Biochemist: The target is FabZ from Brucella abortus, the 3-hydroxyacyl-[acyl-carrier-protein] dehydratase of fatty acid synthesis.

Its sequence: MSDDNQTKLEAADIQALLAVLPHRYPFLLIDRIVDIDGDVSATGIKNVTINEPHFTGHFPENPIMPGVLIVEAMAQTAGAISLLQRKTGRPGVVYFMTIDNAKFRRPVVPGDRLLLYVKKIKQRANISKYECVAEVDGVKVAEAEVAAMISVADENL

The starting nanobody: QLQLVESGGGLVQAGGSMRLSCAASRNISYYTMGWHRQAPGKQRELVAKIRSDFTVYADSVKGRFTISRDNTKNTVYLQMNSLKVEDTAVYYCAAIDPSVYERYWGQGTQVTVSS

Predicted starting complex, target first:
């Protein structure tokens, strides 16, 4: 059991995400993160389903995932890998500082598997900036740069 | 099962260049492809990865290494320029299939940079 604590974490399931992210239903959007390389890069996974509450209003006869929620899912992916590296075992504090260069290239709909690629491009203290791309079936559907403040209860801000 | 075979490693002088290849046994268009390396006594580390046109590089290799892929040949490349002694390692090709949450590894190829 102690030897497993030294193994590099290459993926995070929902239980690992619940341990580090403060987000809960209906704002916890990511299901799993794979291909984790420290706090530098990862691939988040969201299965888009008709059961999500925002489809009741967006839009009743034409369900389309709101573009701002795609950006939120990107940010949750980036925040999760930063928080996982701190290994506090409890949820942190995550909030946006900036969203830059956002582009929405194709609608995302129920039935899509959304892959959320994030890579860290800048860090100052507890603020990190990530370049993010979302894909469905190998096609880029959205992109943005996200800067967020990420901290935990033990940290002196 | 996806099989990955690296080639192109060997001995090179510092400041030199080398290109690694990774041949995949089937279509790689749905994978995130990458190169990792492991120096003696160190943990395996990411060097570069690519998904479509989205690329990631380790800070230590930015500007010197370029990852690319040719989906028609099911092949991924790592062009390594301005090589340094600290680039000496075994280089591994990797593929991530998000649909099955698995990573596939090649057997590795040795790169040795002499001063």
């Amino acid at each position: 059991m102690s030897d497993d604590n030294q193994t590099k974490l290459e993926a995070a399931d929902i239980q690992a995400l619940l341990a580090v992210l403060p987000h809960r239903y209906p704002f916890l959007l990511i299901d799993r993160i794979v291909d984790i390389d420290g706090d530098v890069s990862a691939t988040g996974i969201k299965n888009v389903t008709i059961n999500e509450p925002h489809f009741t209003g967006h839009f009743p006869e034409n369900p389309i995932m709101p573009g701002v929620l795609i950006v939120e899912a990107m940010a949750q992916t980036a925040g999760a890998i930063s928080l996982l590296q701190r290994k506090t075992g409890r949820p942190g504090v995550v909030y946006f500082m900036t969203i830059d260069n956002a582009k929405f290239r194709r609608p995302v709909v129920p039935g899509d598997r959304l892959l959320l690629y994030v890579k860290k491009i800048k860090q100052r203290a507890n603020i990190s900036k990530y370049e993010c791309v979302a894909e469905v079936d190998g096609v880029k559907v959205a992109e943005a740069e996200v800067a967020a403040m990420i901290s935990v209860a033990d940290e002196n801000l | 099962q996806l099989q990955l075979v690296e080639s192109g490693g060997g001995l090179v002088q510092a400041g030199g260049s080398m290109r690694l290849s990774c041949a995949a046994s089937r279509n790689i268009s749905y994978y995130t492809m990458g190169w990792h390396r492991q120096a003696p006594g160190k943990q395996r580390e990411l060097v570069a990865k690519i998904r479509s046109d989205f690329t990631v590089y380790a800070d230590s290799v930015k500007g010197r290494f370029t990852i690319s892929r040719d989906n028609t040949k099911n092949t991924v490349y790592l062009q390594m320029n301005s090589l340094k002694v600290e680039d000496t390692a075994v280089y591994y090709c990797a593929a991530i299939d998000p649909s099955v949450y698995e990573r596939y590894w090649g057997q590795g190829t040795q790169v040795t940079v002499s001063s």

With each chain numbered sequentially, rather than by an antibody scheme, where is the site?

Structural biologist: Mostly on strands and loops, around FabZ residues 32–45, 113–119 and 131–135. In the binder's CDR2, K49 pairs with FabZ D35 and D37, while R51 and F54 lie against FabZ Y117. CDR3 covers the area around FabZ V34. Every structure and binding effect we discuss is computed, not measured.

Biochemist: Is binding impaired by T55E/V56E?

Structural biologist: Yes, severely, in the prediction. In the starting design, our first reference, the T55 backbone hydrogen-bonds to FabZ K119, and V56 rests against FabZ S41 and K119. The variant has no reliable pose. Two carboxylates may be unwelcome near FabZ's acidic loop, but neither can be blamed individually.

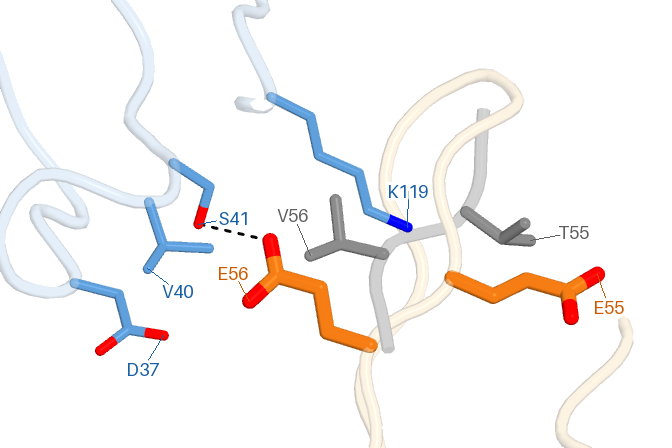
T55E/V56E with FabZ D37, S41 and K119, showing old side chains in gray, new ones in orange and target residues in blue. Here and below, any dashes link polar atoms that lie close in one sampled model; only those that persist from model to model count as bonds in the text.

Biochemist: Is the effect of R51Y/S99W on affinity positive, negative or null?

Structural biologist: Negative, as modelled. Tyrosine 51 still touches FabZ Y117 and reaches its S41 and V118 backbone, but gives up arginine's hydrogen bond to Y117 and salt bridge to E135. Tryptophan 99 contacts FabZ R32, I45, R113 and L115, where serine only grazed R113. The pose shifts, and the binder's L46 and K49 lose contacts with FabZ D37. The added packing apparently fails to repay those losses.

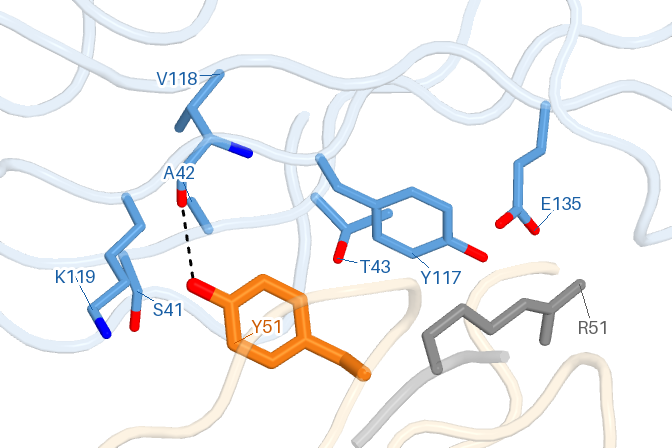
R51Y with FabZ S41, Y117, V118 and E135.

Biochemist: How should T32Y/R103K rank against the reference?

Structural biologist: Far below it in predicted binding. T32 in CDR1 only brushes FabZ D35 and Y117, while R103 in CDR3 forms a salt bridge with that aspartate. The variant cannot be placed confidently. Tyrosine might crowd the interface, or lysine might replace arginine's broad charged group poorly.

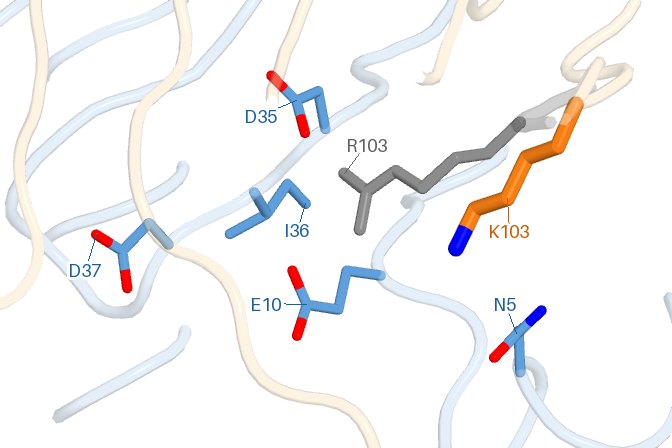
R103K with FabZ E10, D35 and D37.

Biochemist: Is binding better after I96F, or not?

Structural biologist: Better, the prediction says. Isoleucine at this CDR3 position touches FabZ D35, and phenylalanine reaches its V34 too. The larger ring probably covers more nonpolar surface. This becomes the reference.

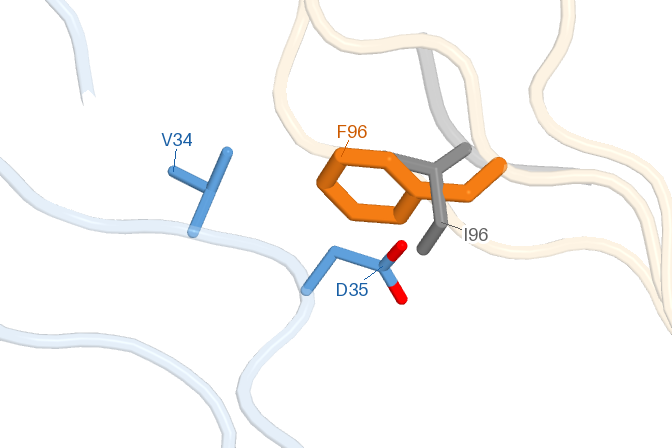
I96F with FabZ V34 and D35.

Biochemist: Would you expect Y30L/R51T/V56Y to help the binder engage FabZ?

Structural biologist: No, I'd expect it to hinder engagement greatly. Y30 only skims FabZ D137, but R51 bonds to FabZ Y117 and E135, and V56 sits against FabZ S41 and K119. No dependable pose emerges. Threonine cannot supply the salt bridge, and tyrosine may be too bulky at 56, though their effects aren't separable.

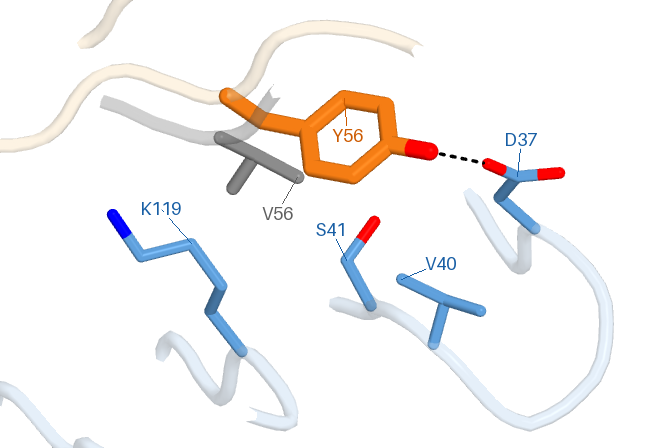
V56Y with FabZ V40, S41 and K119.

Biochemist: Does S52R/F54V impair binding?

Structural biologist: Yes, the predicted loss is large. S52 hydrogen-bonds to FabZ E135, and F54 spreads over FabZ Y117, V118, K119, E131 and V133. Without a trustworthy new pose, I can only infer that valine underfills that patch, or that arginine is too long for serine's place.

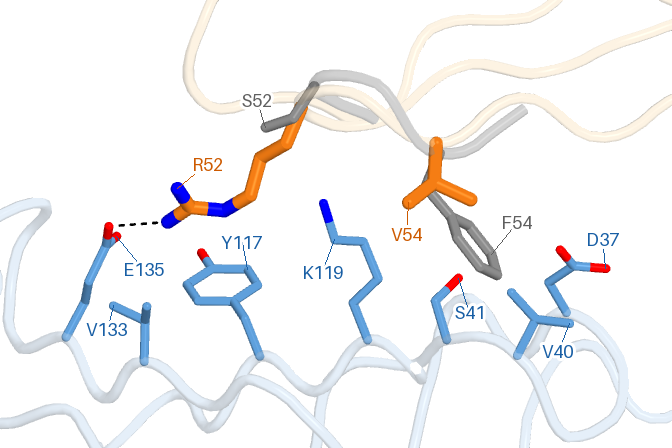
S52R/F54V, with the old binder overlaid on the new pose, beside FabZ Y117, K119, V133 and E135.

Biochemist: Is S99Q/V100I/Y101E positive, negative or null for affinity?

Structural biologist: Positive, as computed, and all three CDR3 mutations carry forward. Y101 lay against FabZ R32, V34 and I45 and hydrogen-bonded to its R113; glutamate forms salt bridges with both arginines. Position 99 now grazes FabZ R113 and L115, and 100 still makes no lasting contact. The binder's S52 and D53 lose their links to FabZ E135 and K140, respectively. Glutamate looks chemically suitable, but no single mutation can take the credit.

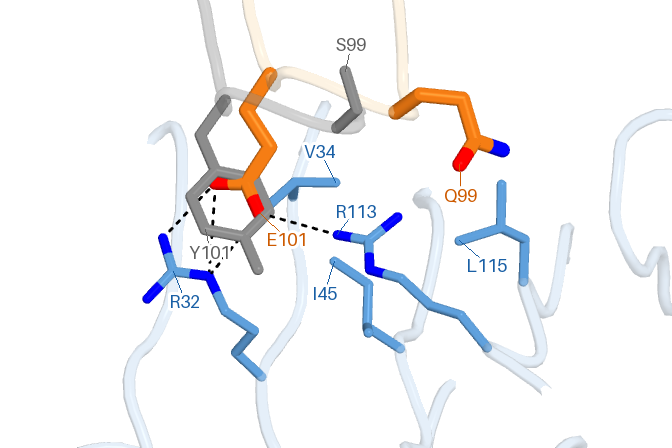
S99Q/Y101E with FabZ R32, V34, R113 and L115.

Biochemist: Where does S29A rank against this reference?

Structural biologist: Level with it in predicted binding, so it isn't kept. Neither side chain at this CDR1 position steadily touches FabZ, and the contacts gained and lost elsewhere seem to balance.

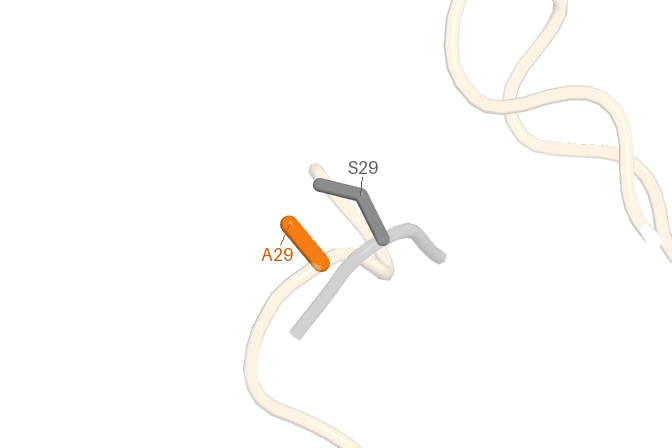
S29A, with no FabZ residue close enough to draw.

Biochemist: Is binding better after T55Q?

Structural biologist: Not better; it's predicted to be about unchanged, and the reference stands. Both residues hydrogen-bond to FabZ K119 through the backbone, which probably explains why the swap is tolerated.

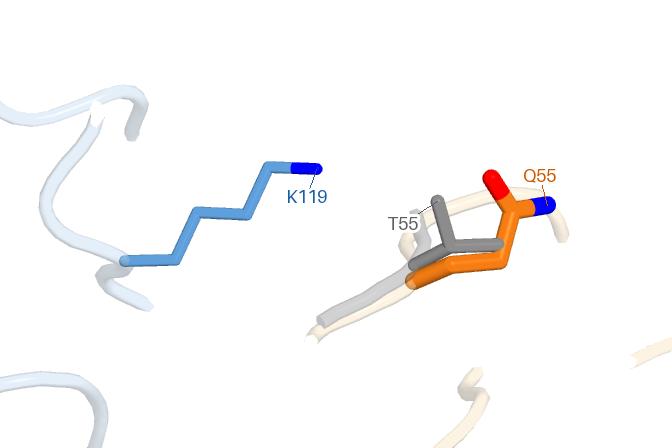
T55Q with FabZ K119.

Biochemist: Would you expect F54Y/F96Q to help?

Structural biologist: No, modelled engagement seems unaffected, so neither is kept. Tyrosine 54 adds hydrogen bonds to the FabZ backbone at V118 and K119 but leaves its E131 and V133. Glutamine 96 retains contact with FabZ V34 and D35 and bonds to the latter's backbone. The pose shifts, perhaps trading packing for polar contacts of similar worth.

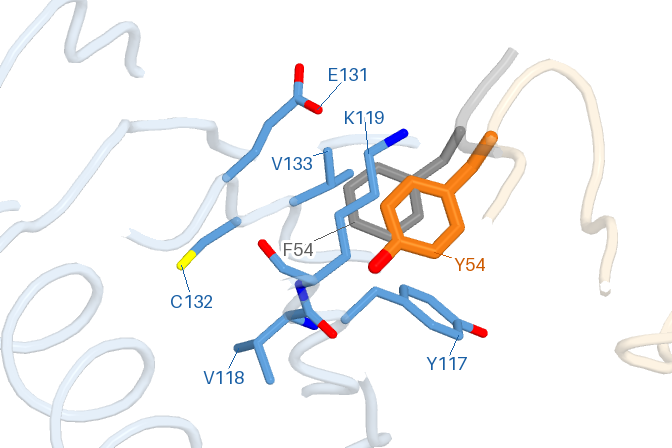
F54Y with FabZ Y117, V118, K119 and V133.

Biochemist: Is binding impaired by T55I/E102R?

Structural biologist: Not at all; predicted binding is enhanced, and this becomes the reference. Isoleucine 55 keeps the backbone bond to FabZ K119, and position 102 has no steady partner before or after. The binder's E101 gains contact with FabZ I45, but the contacts don't really explain the improvement.

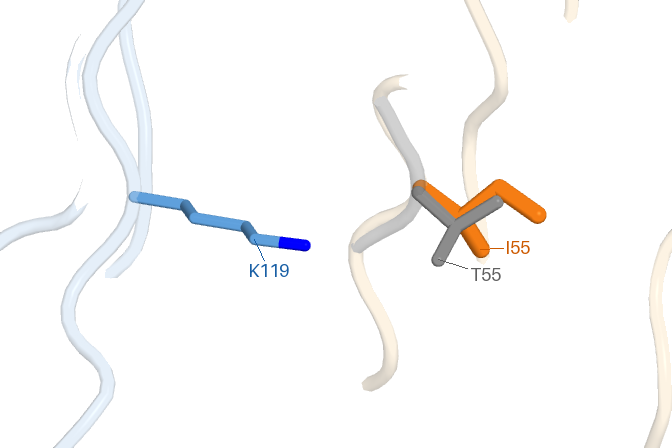
T55I with FabZ K119.

Biochemist: Is the effect of E101A positive, negative or null?

Structural biologist: Roughly null for computed affinity, so glutamate stays. Alanine loses the salt bridges to FabZ R32 and R113, and only brushes its R32 and V34. Meanwhile the binder's Q43 reaches FabZ N5, and its D53 pairs with FabZ K140. Either those compensate, or the bridges barely repay the cost of stripping water from the charges.

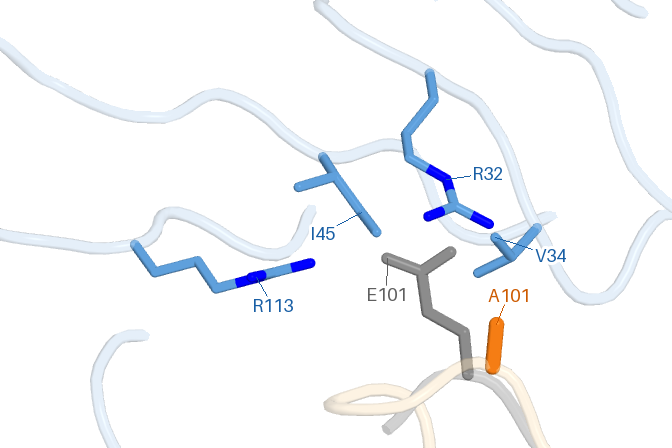
E101A with FabZ R32, V34, I45 and R113.

Biochemist: How should S29A/S52N rank?

Structural biologist: Above the reference in predicted binding, and both carry forward. Asparagine 52 restores the hydrogen bond to FabZ E135 that serine had lost, plausibly through longer reach, and F54 adds contact with FabZ C132. Position 29 still has no steady partner. Since S29A alone was neutral on an earlier reference, S52N is the likelier cause.

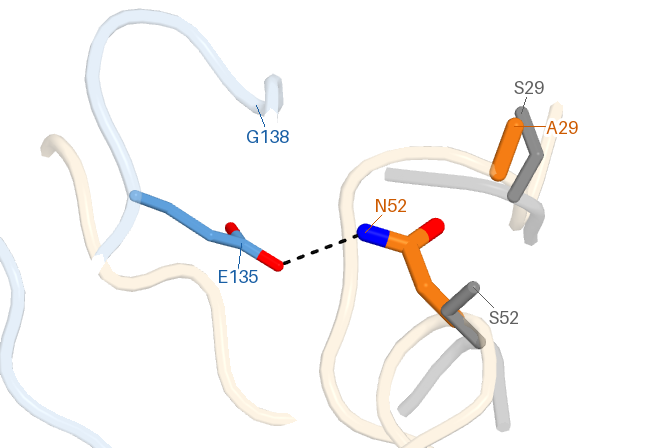
S29A/S52N with FabZ E135 and G138.

Biochemist: Is binding better after Y30Q, or not?

Structural biologist: About unchanged, by prediction, so tyrosine stays. Neither residue holds a steady contact with FabZ here, which may be why the swap matters little.

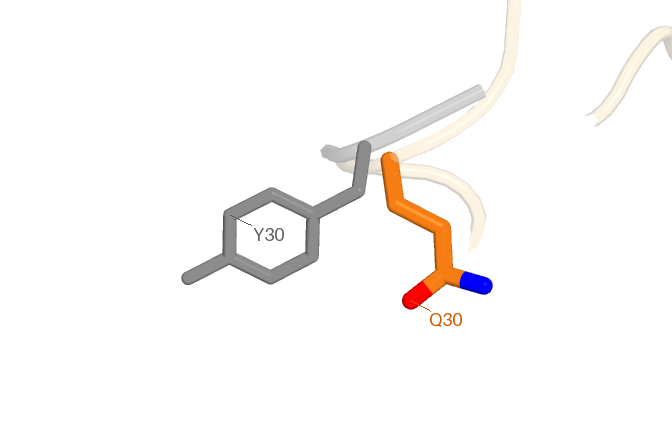
Y30Q, with no FabZ residue near enough to show.

Biochemist: Would you expect R51L/F96R/E101W to help engagement?

Structural biologist: No, it's predicted to hinder it badly, leaving no credible pose. Leucine cannot reproduce R51's bonds to FabZ Y117 and E135. Arginine replaces the ring against FabZ V34 and D35, and tryptophan removes the charge facing FabZ R32 and R113. I suspect position 51, since every variant changing it fares worse, but it never changes alone.

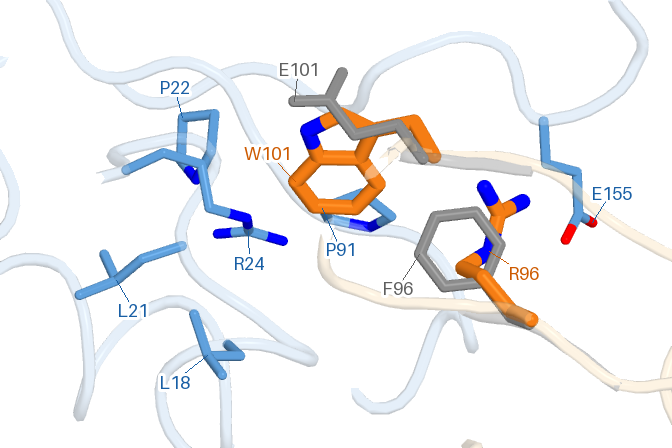
F96R/E101W, with the old binder overlaid on the new pose, beside FabZ L18, L21, P22 and R24.

Biochemist: Which design is best overall?

Structural biologist: The one carrying S29A/S52N/T55I/I96F/S99Q/V100I/Y101E/E102R. Its predicted binding is far better than the starting design's, and its interface is confidently modelled.

Its sequence: QLQLVESGGGLVQAGGSMRLSCAASRNIAYYTMGWHRQAPGKQRELVAKIRNDFIVYADSVKGRFTISRDNTKNTVYLQMNSLKVEDTAVYYCAAFDPQIERRYWGQGTQVTVSS

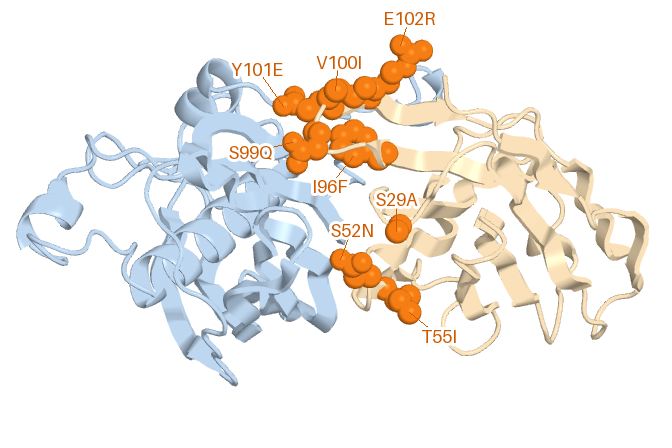
The final complex, with FabZ pale blue, the binder pale orange and side chains that differ from the start as orange spheres.

Biochemist: So what does FabZ want from a binder?

Structural biologist: The predictions favor positive side chains facing its acidic residues: the binder's K49 at FabZ D35 and D37, R103 at FabZ D35, and R51 at FabZ E135. They also favor asparagine at binder position 52, an aromatic ring at 54 over FabZ Y117 and K119, and compact valine at 56. At 96, they prefer a side chain reaching both FabZ V34 and D35.

Binder position 55 bonds through its backbone and accepts threonine, glutamine or isoleucine, while the salt bridges from 101 appear dispensable. The predictions argue against replacing R51, shrinking F54 alongside an arginine at 52, making 55 and 56 acidic, or combining T32Y with R103K, though each warning rests on mutations made together.